Nanobody replacements against an Amborella trichopoda helical domain protein

The binder covered a helical surface of the target, a bifunctional inhibitor/plant lipid transfer protein/seed storage helical domain-containing protein from Amborella trichopoda. That surface mixed aliphatic and aromatic side chains with small polar residues and an arginine. The binder was a nanobody (VHH) of 120 residues, numbered here sequentially along the chain rather than by an antibody scheme.

Target sequence: MKIPYFSVLLSFVLLVSSGLPSANGACDISTLTPCGSAFYNSQPPTPTCCSRLLDQQSCYCQYLKDPRYSGIINSPNGKSILRACKVPIPRC

Starting nanobody: QVQLQESGGGLVQPGGSLRLSCAASGSDIILLIPGWYRQTPGNQRELVATILPGGSTNYADSLKGRFTISRENAENTVYLQMNSLKPEDTAIYYCKYEVLLAGSPPRDYWGQGTQVTVSS

Predicted starting complex, target first:
């Protein structure tokens, strides 16, 4: 048998491993609390705020479907902050 | 922490109008669902109105058509427009915000209350 199962298994394992991003599987809108002054007082977003917005960008469509959170992201200030932090405005 | 500042209460004649406002402030917070509640002596606080961030409103059935809740997102302010006031509307009015703090479940924060008195 000349087909090495280890080469095929290693390729499959590497493909699966390369598709796993670190530590971004859970959505937690409370991580955005450093953005409060930008959300509500039209202050420029801090570097911490921008970092948290970028880390959570895969969660925005989930947030937009939640009646408790949707007005935070979809507000004029929320959209302005996403632009200032260079985070794409989500299309859901 | 979170500070809620109510204003706009006072004495008014039956049939009159008042506009209550509640401004929220605090560091590192996310403001969720605001609402207005009222309390007469010897009774529990009762719901008056809430408003979702998307603008959907909920009112106590007994107040239909007379009270309007609205919000100003850029100023962290929620309003209660109270029209056609009756003596039975006499109460202390409290604003409430559901608030997120980092690393905590959402919590309710209450203002100090503002007195509304409708003289008969």
């Amino acid at each position: 048998m000349k087909i090495p199962y280890f080469s095929v298994l290693l390729s499959f394992v590497l493909l699966v491993s390369s598709g796993l991003p670190s530590a971004n599987g859970a959505c937690d809108i409370s991580t955005l609390t450093p953005c409060g002054s930008a959300f509500y007082n039209s202050q420029p977003p801090t570097p911490t705020c921008c970092s948290r917005l970028l880390d959570q960008q895969s969660c925005y469509c989930q947030y937009l479907k939640d009646p408790r959170y949707s007005g935070i992201i979809n507000s004029p200030n929320g959209k302005s902050i996403l632009r200032a932090c260079k985070v794409p405005i989500p299309r859901c | 922490q979170v500070q809620l500042q109510e204003s706009g209460g006072g004495l008014v004649q039956p049939g009159g109008s008042l506009r209550l406002s509640c401004a929220a402030s605090g560091s590192d917070i996310i403001l969720l669902i605001p609402g207005w509640y009222r309390q007469t002596p010897g009774n529990q606080r009762e719901l008056v109105a809430t408003i979702l961030p998307g603008g959907s409103t909920n009112y106590a059935d007994s107040l239909k058509g007379r009270f309007t809740i609205s919000r100003e997102n850029a100023e962290n302010t929620v309003y209660l427009q109270m029209n056609s006031l009756k003596p039975e509307d006499t109460a202390i009015y409290y604003c409430k915000y559901e608030v997120l703090l980092a690393g905590s479940p959402p919590r309710d924060y209450w203002g100090q209350g503002t007195q509304v008195t409708v003289s008969s």

All structures were predictions, and effects on binding were computed from them rather than measured. Each round was made on the best design so far, called the parent, and compared with it. Replacements always refer to the nanobody.

Round 1 made L31V in CDR1 and L101R in CDR3. Leu31 had packed on the target's Tyr40 and hydrogen-bonded to it through the backbone, while Leu101 had grazed target Ser30 and Thr33. With both made, binding was predicted to be better, and this became the parent. Val31 kept the hydrogen bond without the packing, and Arg101 stayed peripheral. The binder's Ile30 reached target Phe39, and its framework residues Arg71 and Ala74 gained hydrogen bonds to Tyr40. The smaller valine may have let the framework approach that tyrosine, though neither replacement was tested alone.

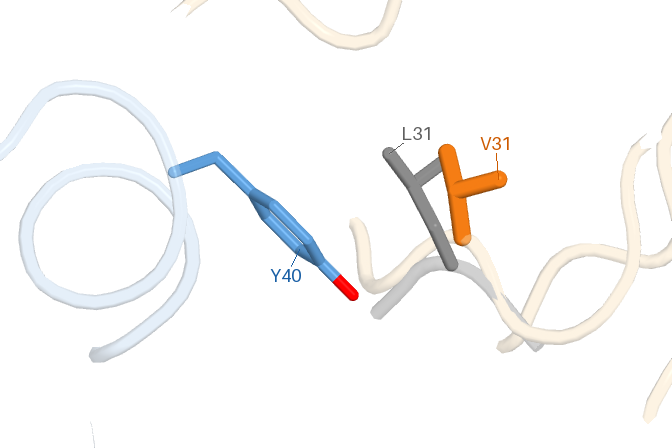
L31V beside target Tyr40, with the old side chain in gray, the new one in orange and target residues in blue. Each close-up shows one of several predicted models, with close polar atoms joined by dashes; a bond that most other predictions lack is treated as absent in the text.

Round 2 made I30W and V31L. Ile30 had rested on target Leu32, Thr33, Phe39 and Tyr40, next to the backbone bond from Val31. When these were introduced, the modelled complex was weaker, and the parent stayed. Trp30 reached target Ile29 and Ile72 and bonded to the backbone of Leu32, but left Tyr40. Both Leu31 and binder Arg71 lacked the parent's hydrogen bonds to that tyrosine, suggesting that added bulk had displaced the loop.

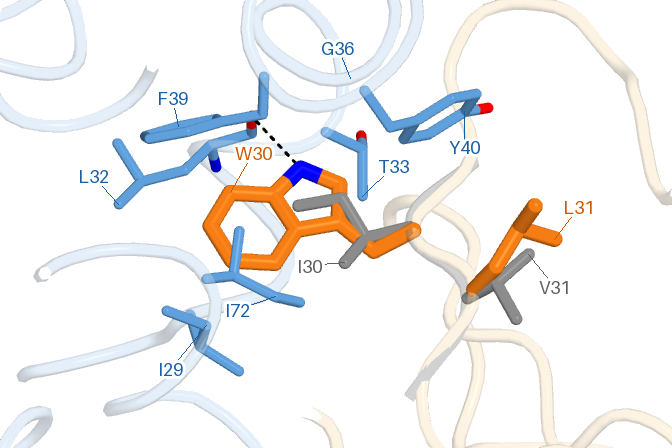
I30W and V31L with target Ile29, Leu32, Thr33, Phe39, Tyr40 and Ile72.

Round 3 made P34M and A102L. Pro34 had no consistent contact with the target, and Ala102 had only brushed its Ser30 and Thr33. Under this pair, predicted binding was far better, and both were carried forward. Met34 also made no lasting contact, and Leu102 added only light touches on target Thr31 and Arg52. Binder Ile30 gained target Gly36 but left Leu32 and Phe39, and binder Pro53 left target Gly71. These contacts did not explain so large a gain. Removing the proline may have relaxed the backbone at the end of CDR1.

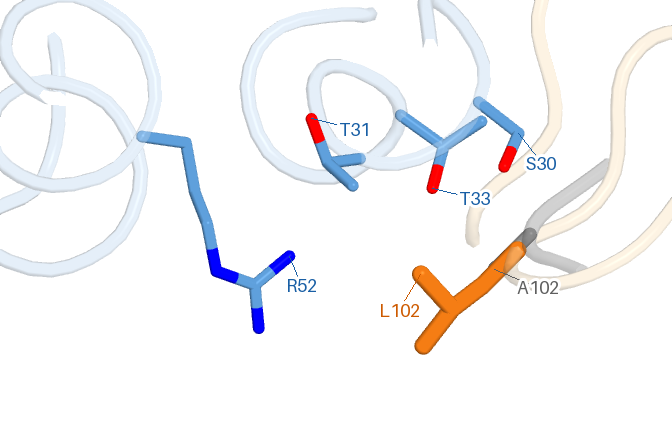
A102L near target Ser30, Thr31, Thr33 and Arg52.

Round 4 made G54S in CDR2 and L100I in CDR3. Gly54 had lain just within reach of target Gly71, and Leu100 had packed on target Ile29 and Ser30. With these made, binding was expected to be far poorer, and both were dropped. No reliable bound arrangement emerged. Isoleucine branches closer to the backbone than leucine and may have fitted badly, although the serine could also have contributed.

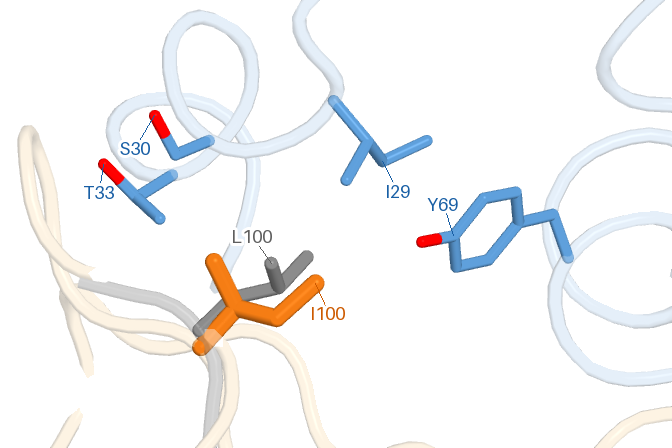
L100I among target Ile29, Ser30, Thr33 and Tyr69.

Round 5 made D28S and E98D. Asp28 had skimmed target Thr33, while Glu98 had formed a salt bridge with target Arg68. When the two were introduced, the predicted complex was much weaker, so the parent stood. The variant could not be placed with confidence. Aspartate keeps the charge but is one carbon shorter, so it plausibly fell short of the arginine.

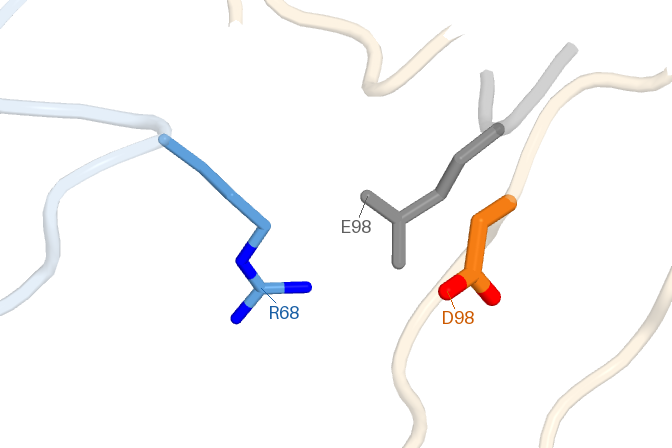
E98D opposite target Arg68, with the variant laid onto the parent's pose.

Round 6 made L102F and G103S. Leu102 had loosely touched target Ser30, Thr31, Thr33 and Arg52, and the backbone of Gly103 had hydrogen-bonded to that serine. Under these replacements, computed binding was far worse, and neither was kept. Phe102 packed on Thr31 and Arg52, and Ser103 retained the bond, but binder Ile30 lost target Gly36. The contacts hardly accounted for the drop. One possibility was that the CDR3 turn needed the backbone freedom of glycine.

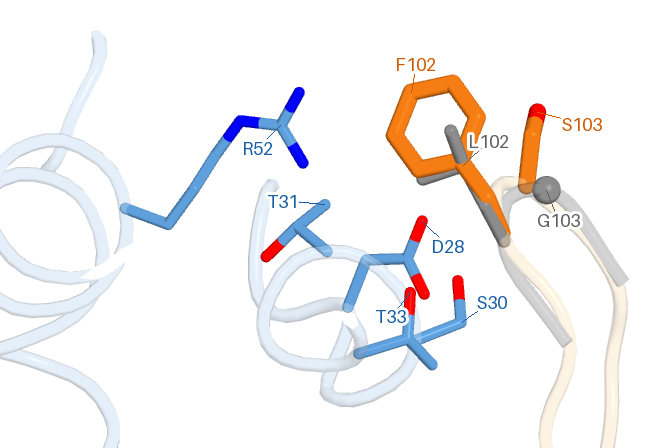
L102F and G103S with target Asp28, Ser30, Thr31, Thr33 and Arg52.

Round 7 made D28Y and S104A, at residues that had just reached target Thr33 and Ser30, respectively. With both made, binding was predicted to be comparable, and the parent was retained. Tyr28 added a faint contact with target Pro34, and Ala104 still brushed Ser30. Both positions seemed too peripheral for these side chains to matter much.

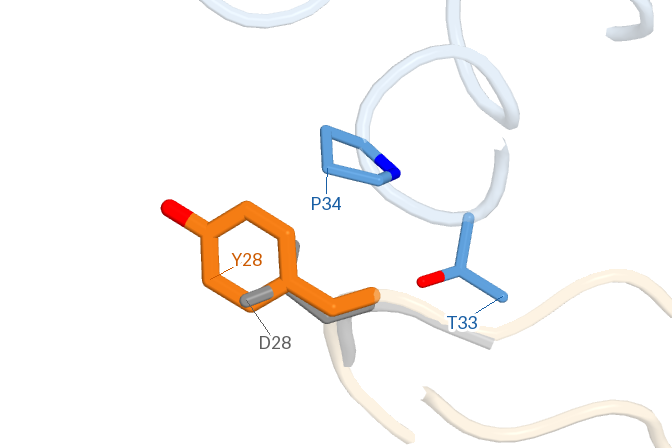
D28Y near target Thr33 and Pro34.

Round 8 made P53D and L100F. Pro53 had sat against target Arg68 and Ile72, and Leu100 against target Ile29 and Ser30. When they were introduced, the modelled complex was far weaker, and they were discarded. The binder had no dependable placement. Despite the nearby arginine, aspartate may have been a poor neighbour for the nonpolar Ile72, and phenylalanine may have been too broad for the leucine's space.

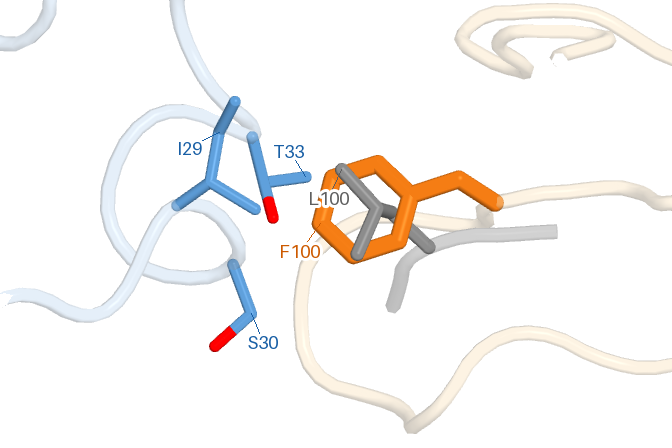
L100F against target Ile29, Ser30 and Thr33.

Round 9 made D28G and L102A. Asp28 had grazed target Thr33, and Leu102 had lain loosely over target Ser30, Thr31, Thr33 and Arg52. Under this pair, predicted binding was better, and the variant became the parent. Gly28 and Ala102 remained marginal, but the backbone of binder Ala74 gained a hydrogen bond to target Asn41. Glycine may have helped CDR1 settle. Returning to alanine also suggested that Met34 had mattered more than Leu102 in round 3, though no variant isolated it.

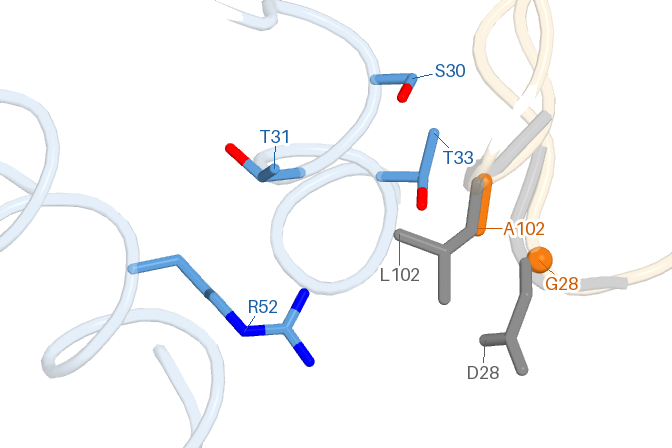
L102A and D28G with target Ser30, Thr31, Thr33 and Arg52.

Round 10 made I30L and V31W. Ile30 had packed on target Thr33, Gly36 and Tyr40, and Val31 had bonded to Tyr40 through its backbone. With these made, binding was expected to be far poorer, and the parent stayed. Leu30 traded Gly36 for target Leu32 and Phe39, while Trp31 kept the bond and leaned on Tyr40. Binder Pro53 regained target Gly71, but binder Leu100 lost its packing on Thr33. As in round 2, reshaping this pair seemed to disturb the fit despite offering new contacts.

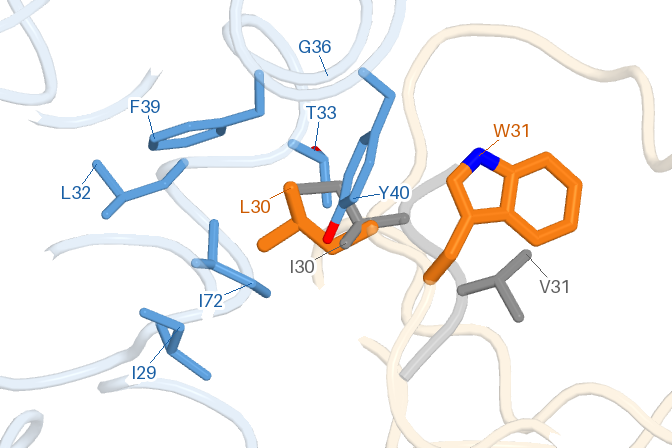
I30L and V31W with target Leu32, Thr33, Gly36, Phe39 and Tyr40.

Round 11 made L32I and P53E. Leu32 had rested on target Arg68 and Tyr69, and Pro53 on Arg68 and Ile72. When both were introduced, the predicted complex was much weaker, and neither was adopted. No trustworthy pose was found. An acid again stood in for the compact, nonpolar proline, but altered branching at position 32 was also a possible cause.

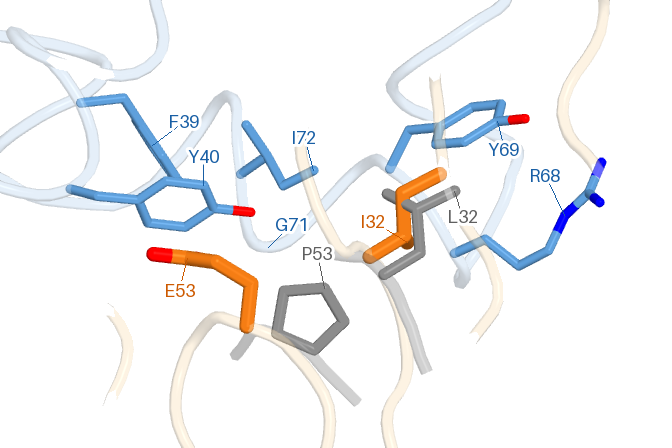
P53E and L32I around target Arg68, Tyr69, Gly71 and Ile72.

Round 12 made G54Y and A102L. Gly54 had brushed target Gly71, and Ala102 target Ser30 and Thr33. Under these replacements, computed binding was essentially unaffected, and the parent remained. Tyr54 hydrogen-bonded to the backbone of target Phe39 and packed on Tyr40, Gly71, Ile72 and Ser75, while Leu102 resumed its light contacts. The added surface brought no net gain, but the room at position 54 pointed toward L100I as the likelier problem in round 4.

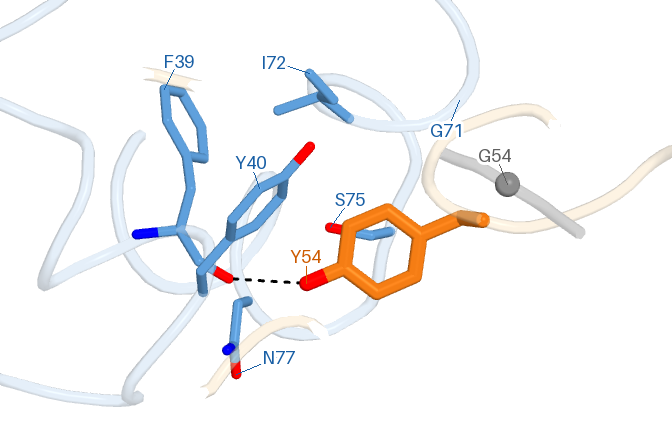
G54Y with target Phe39, Tyr40, Gly71, Ile72 and Ser75.

Round 13 made I33T and R101L. Ile33 had packed on target Arg68, and Arg101 had skimmed target Ser30 and Thr33. With the two made, binding was predicted to be comparable, so the parent stood. Thr33 of the binder only grazed Arg68, Leu101 stayed at the rim, and binder Ile30 lost its packing on target Thr33. The neutral return to leucine hinted that the gain in round 1 had owed more to Val31.

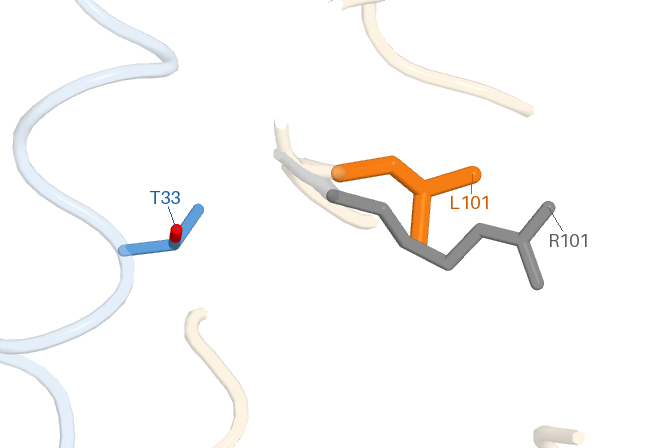
R101L near target Thr33.

Round 14 made L100F and G103Q. Leu100 had lain against target Ile29, Ser30 and Thr33, and Gly103 had supplied a backbone bond to Ser30. When these were introduced, the modelled complex was far weaker, and both were dropped. Its arrangement was too uncertain to read contacts from. Each position had already been changed in a much weaker variant, consistent with CDR3 having little spare room against this helix.

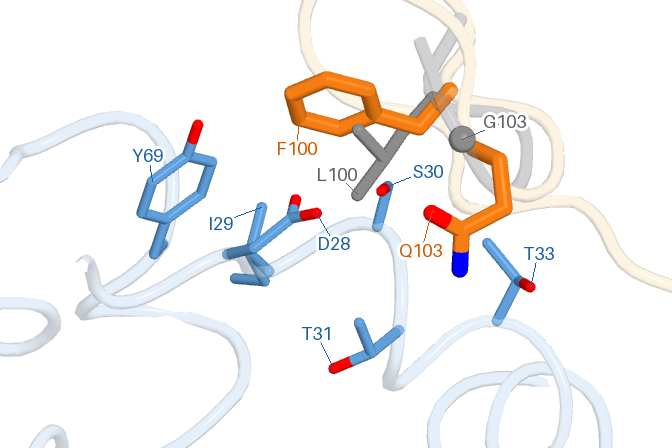
L100F and G103Q with target Ile29, Ser30, Thr31 and Thr33.

Round 15 made G28R and L32F. Gly28 had been in slight contact with target Thr33, and Leu32 had packed on target Arg68 and Tyr69. Under this pair, predicted binding was far worse, and the parent was kept. No convincing docked position appeared. Position 28 had earlier accommodated tyrosine, so crowding by Phe32 seemed likelier, although the new positive charge could not be ruled out.

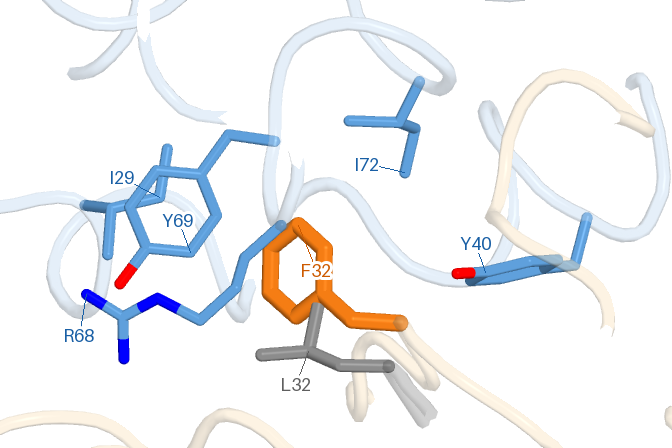
L32F among target Ile29, Tyr40, Arg68, Tyr69 and Ile72.

Round 16 made G54E and R101Q. Gly54 had grazed target Gly71, and Arg101 target Ser30 and Thr33. With both made, binding was expected to be comparable, and the parent stayed. Glu54 packed on Gly71, Gln101 kept the same faint contacts, and binder Leu52 lost target Pro67. Both replaced positions probably lay open enough to solvent to accept varied chemistry.

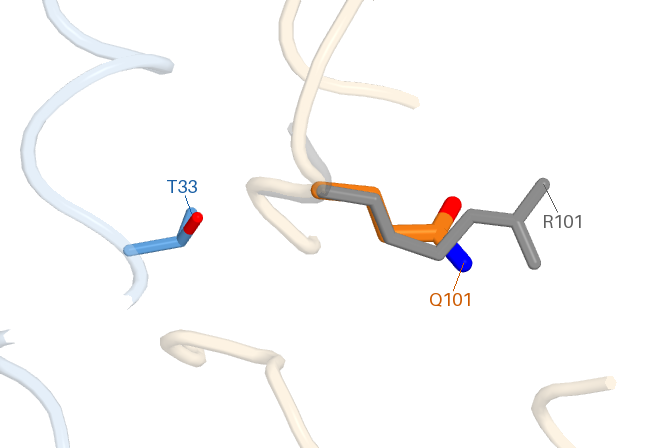
R101Q near target Thr33.

Round 17 made L52M and P106V. Leu52 had packed on target Pro67, and Pro106 had lightly touched target Arg68 and Tyr69. When they were introduced, the predicted complex was weaker, and neither was carried forward. Met52 shifted from Pro67 to Arg68, while Val106 kept the proline's light contacts. The altered CDR2 packing or a less rigid CDR3 may have been responsible.

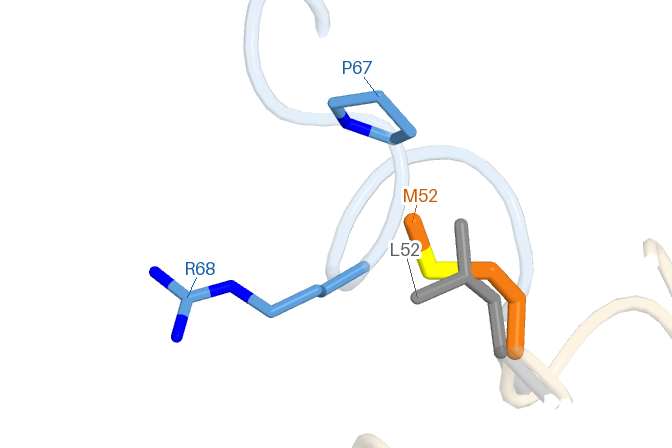
L52M beside target Pro67 and Arg68.

The best design overall came from round 9 and differed from the start by D28G, L31V, P34M and L101R. It was predicted to bind far better than the starting nanobody, with a confidently modelled interface.

Final nanobody: QVQLQESGGGLVQPGGSLRLSCAASGSGIIVLIMGWYRQTPGNQRELVATILPGGSTNYADSLKGRFTISRENAENTVYLQMNSLKPEDTAIYYCKYEVLRAGSPPRDYWGQGTQVTVSS

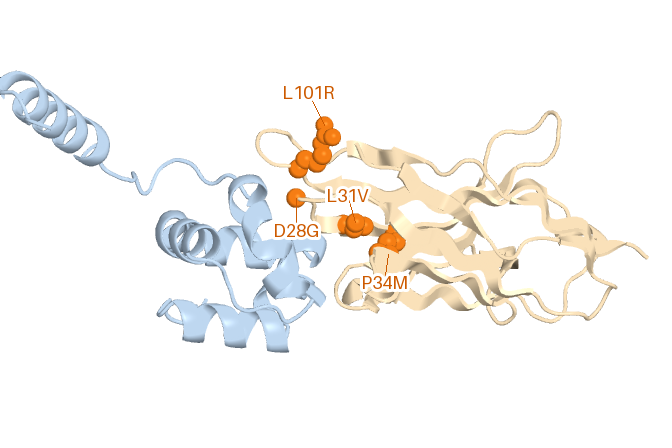
The whole final complex, with the target in pale blue, the binder in pale orange and side chains that differ from the start as orange spheres.

Because replacements came in pairs, preferences at single positions remained inferences. The predictions favored aliphatic side chains of the right shape: binder Ile30 on target Thr33, Gly36 and Tyr40, binder Leu32 on target Arg68 and Tyr69, and binder Leu100 on target Ile29, Ser30 and Thr33. In CDR2, Leu52 covered target Pro67, and Pro53 met target Arg68 and Ile72. That arginine appeared to need the full reach of binder Glu98. Backbone hydrogen bonds from the binder's Val31, Ala74 and Gly103 held the target's Tyr40, Asn41 and Ser30, respectively.

The predictions also favored methionine over proline at binder position 34 and glycine at 28, perhaps through loop shape, while 33, 54, 101 and 104 allowed some variation. They weighed against aromatics or altered branching at 30, 32 and 100, bulk at 31, acids at 53, a shorter acid at 98 and any side chain at 103.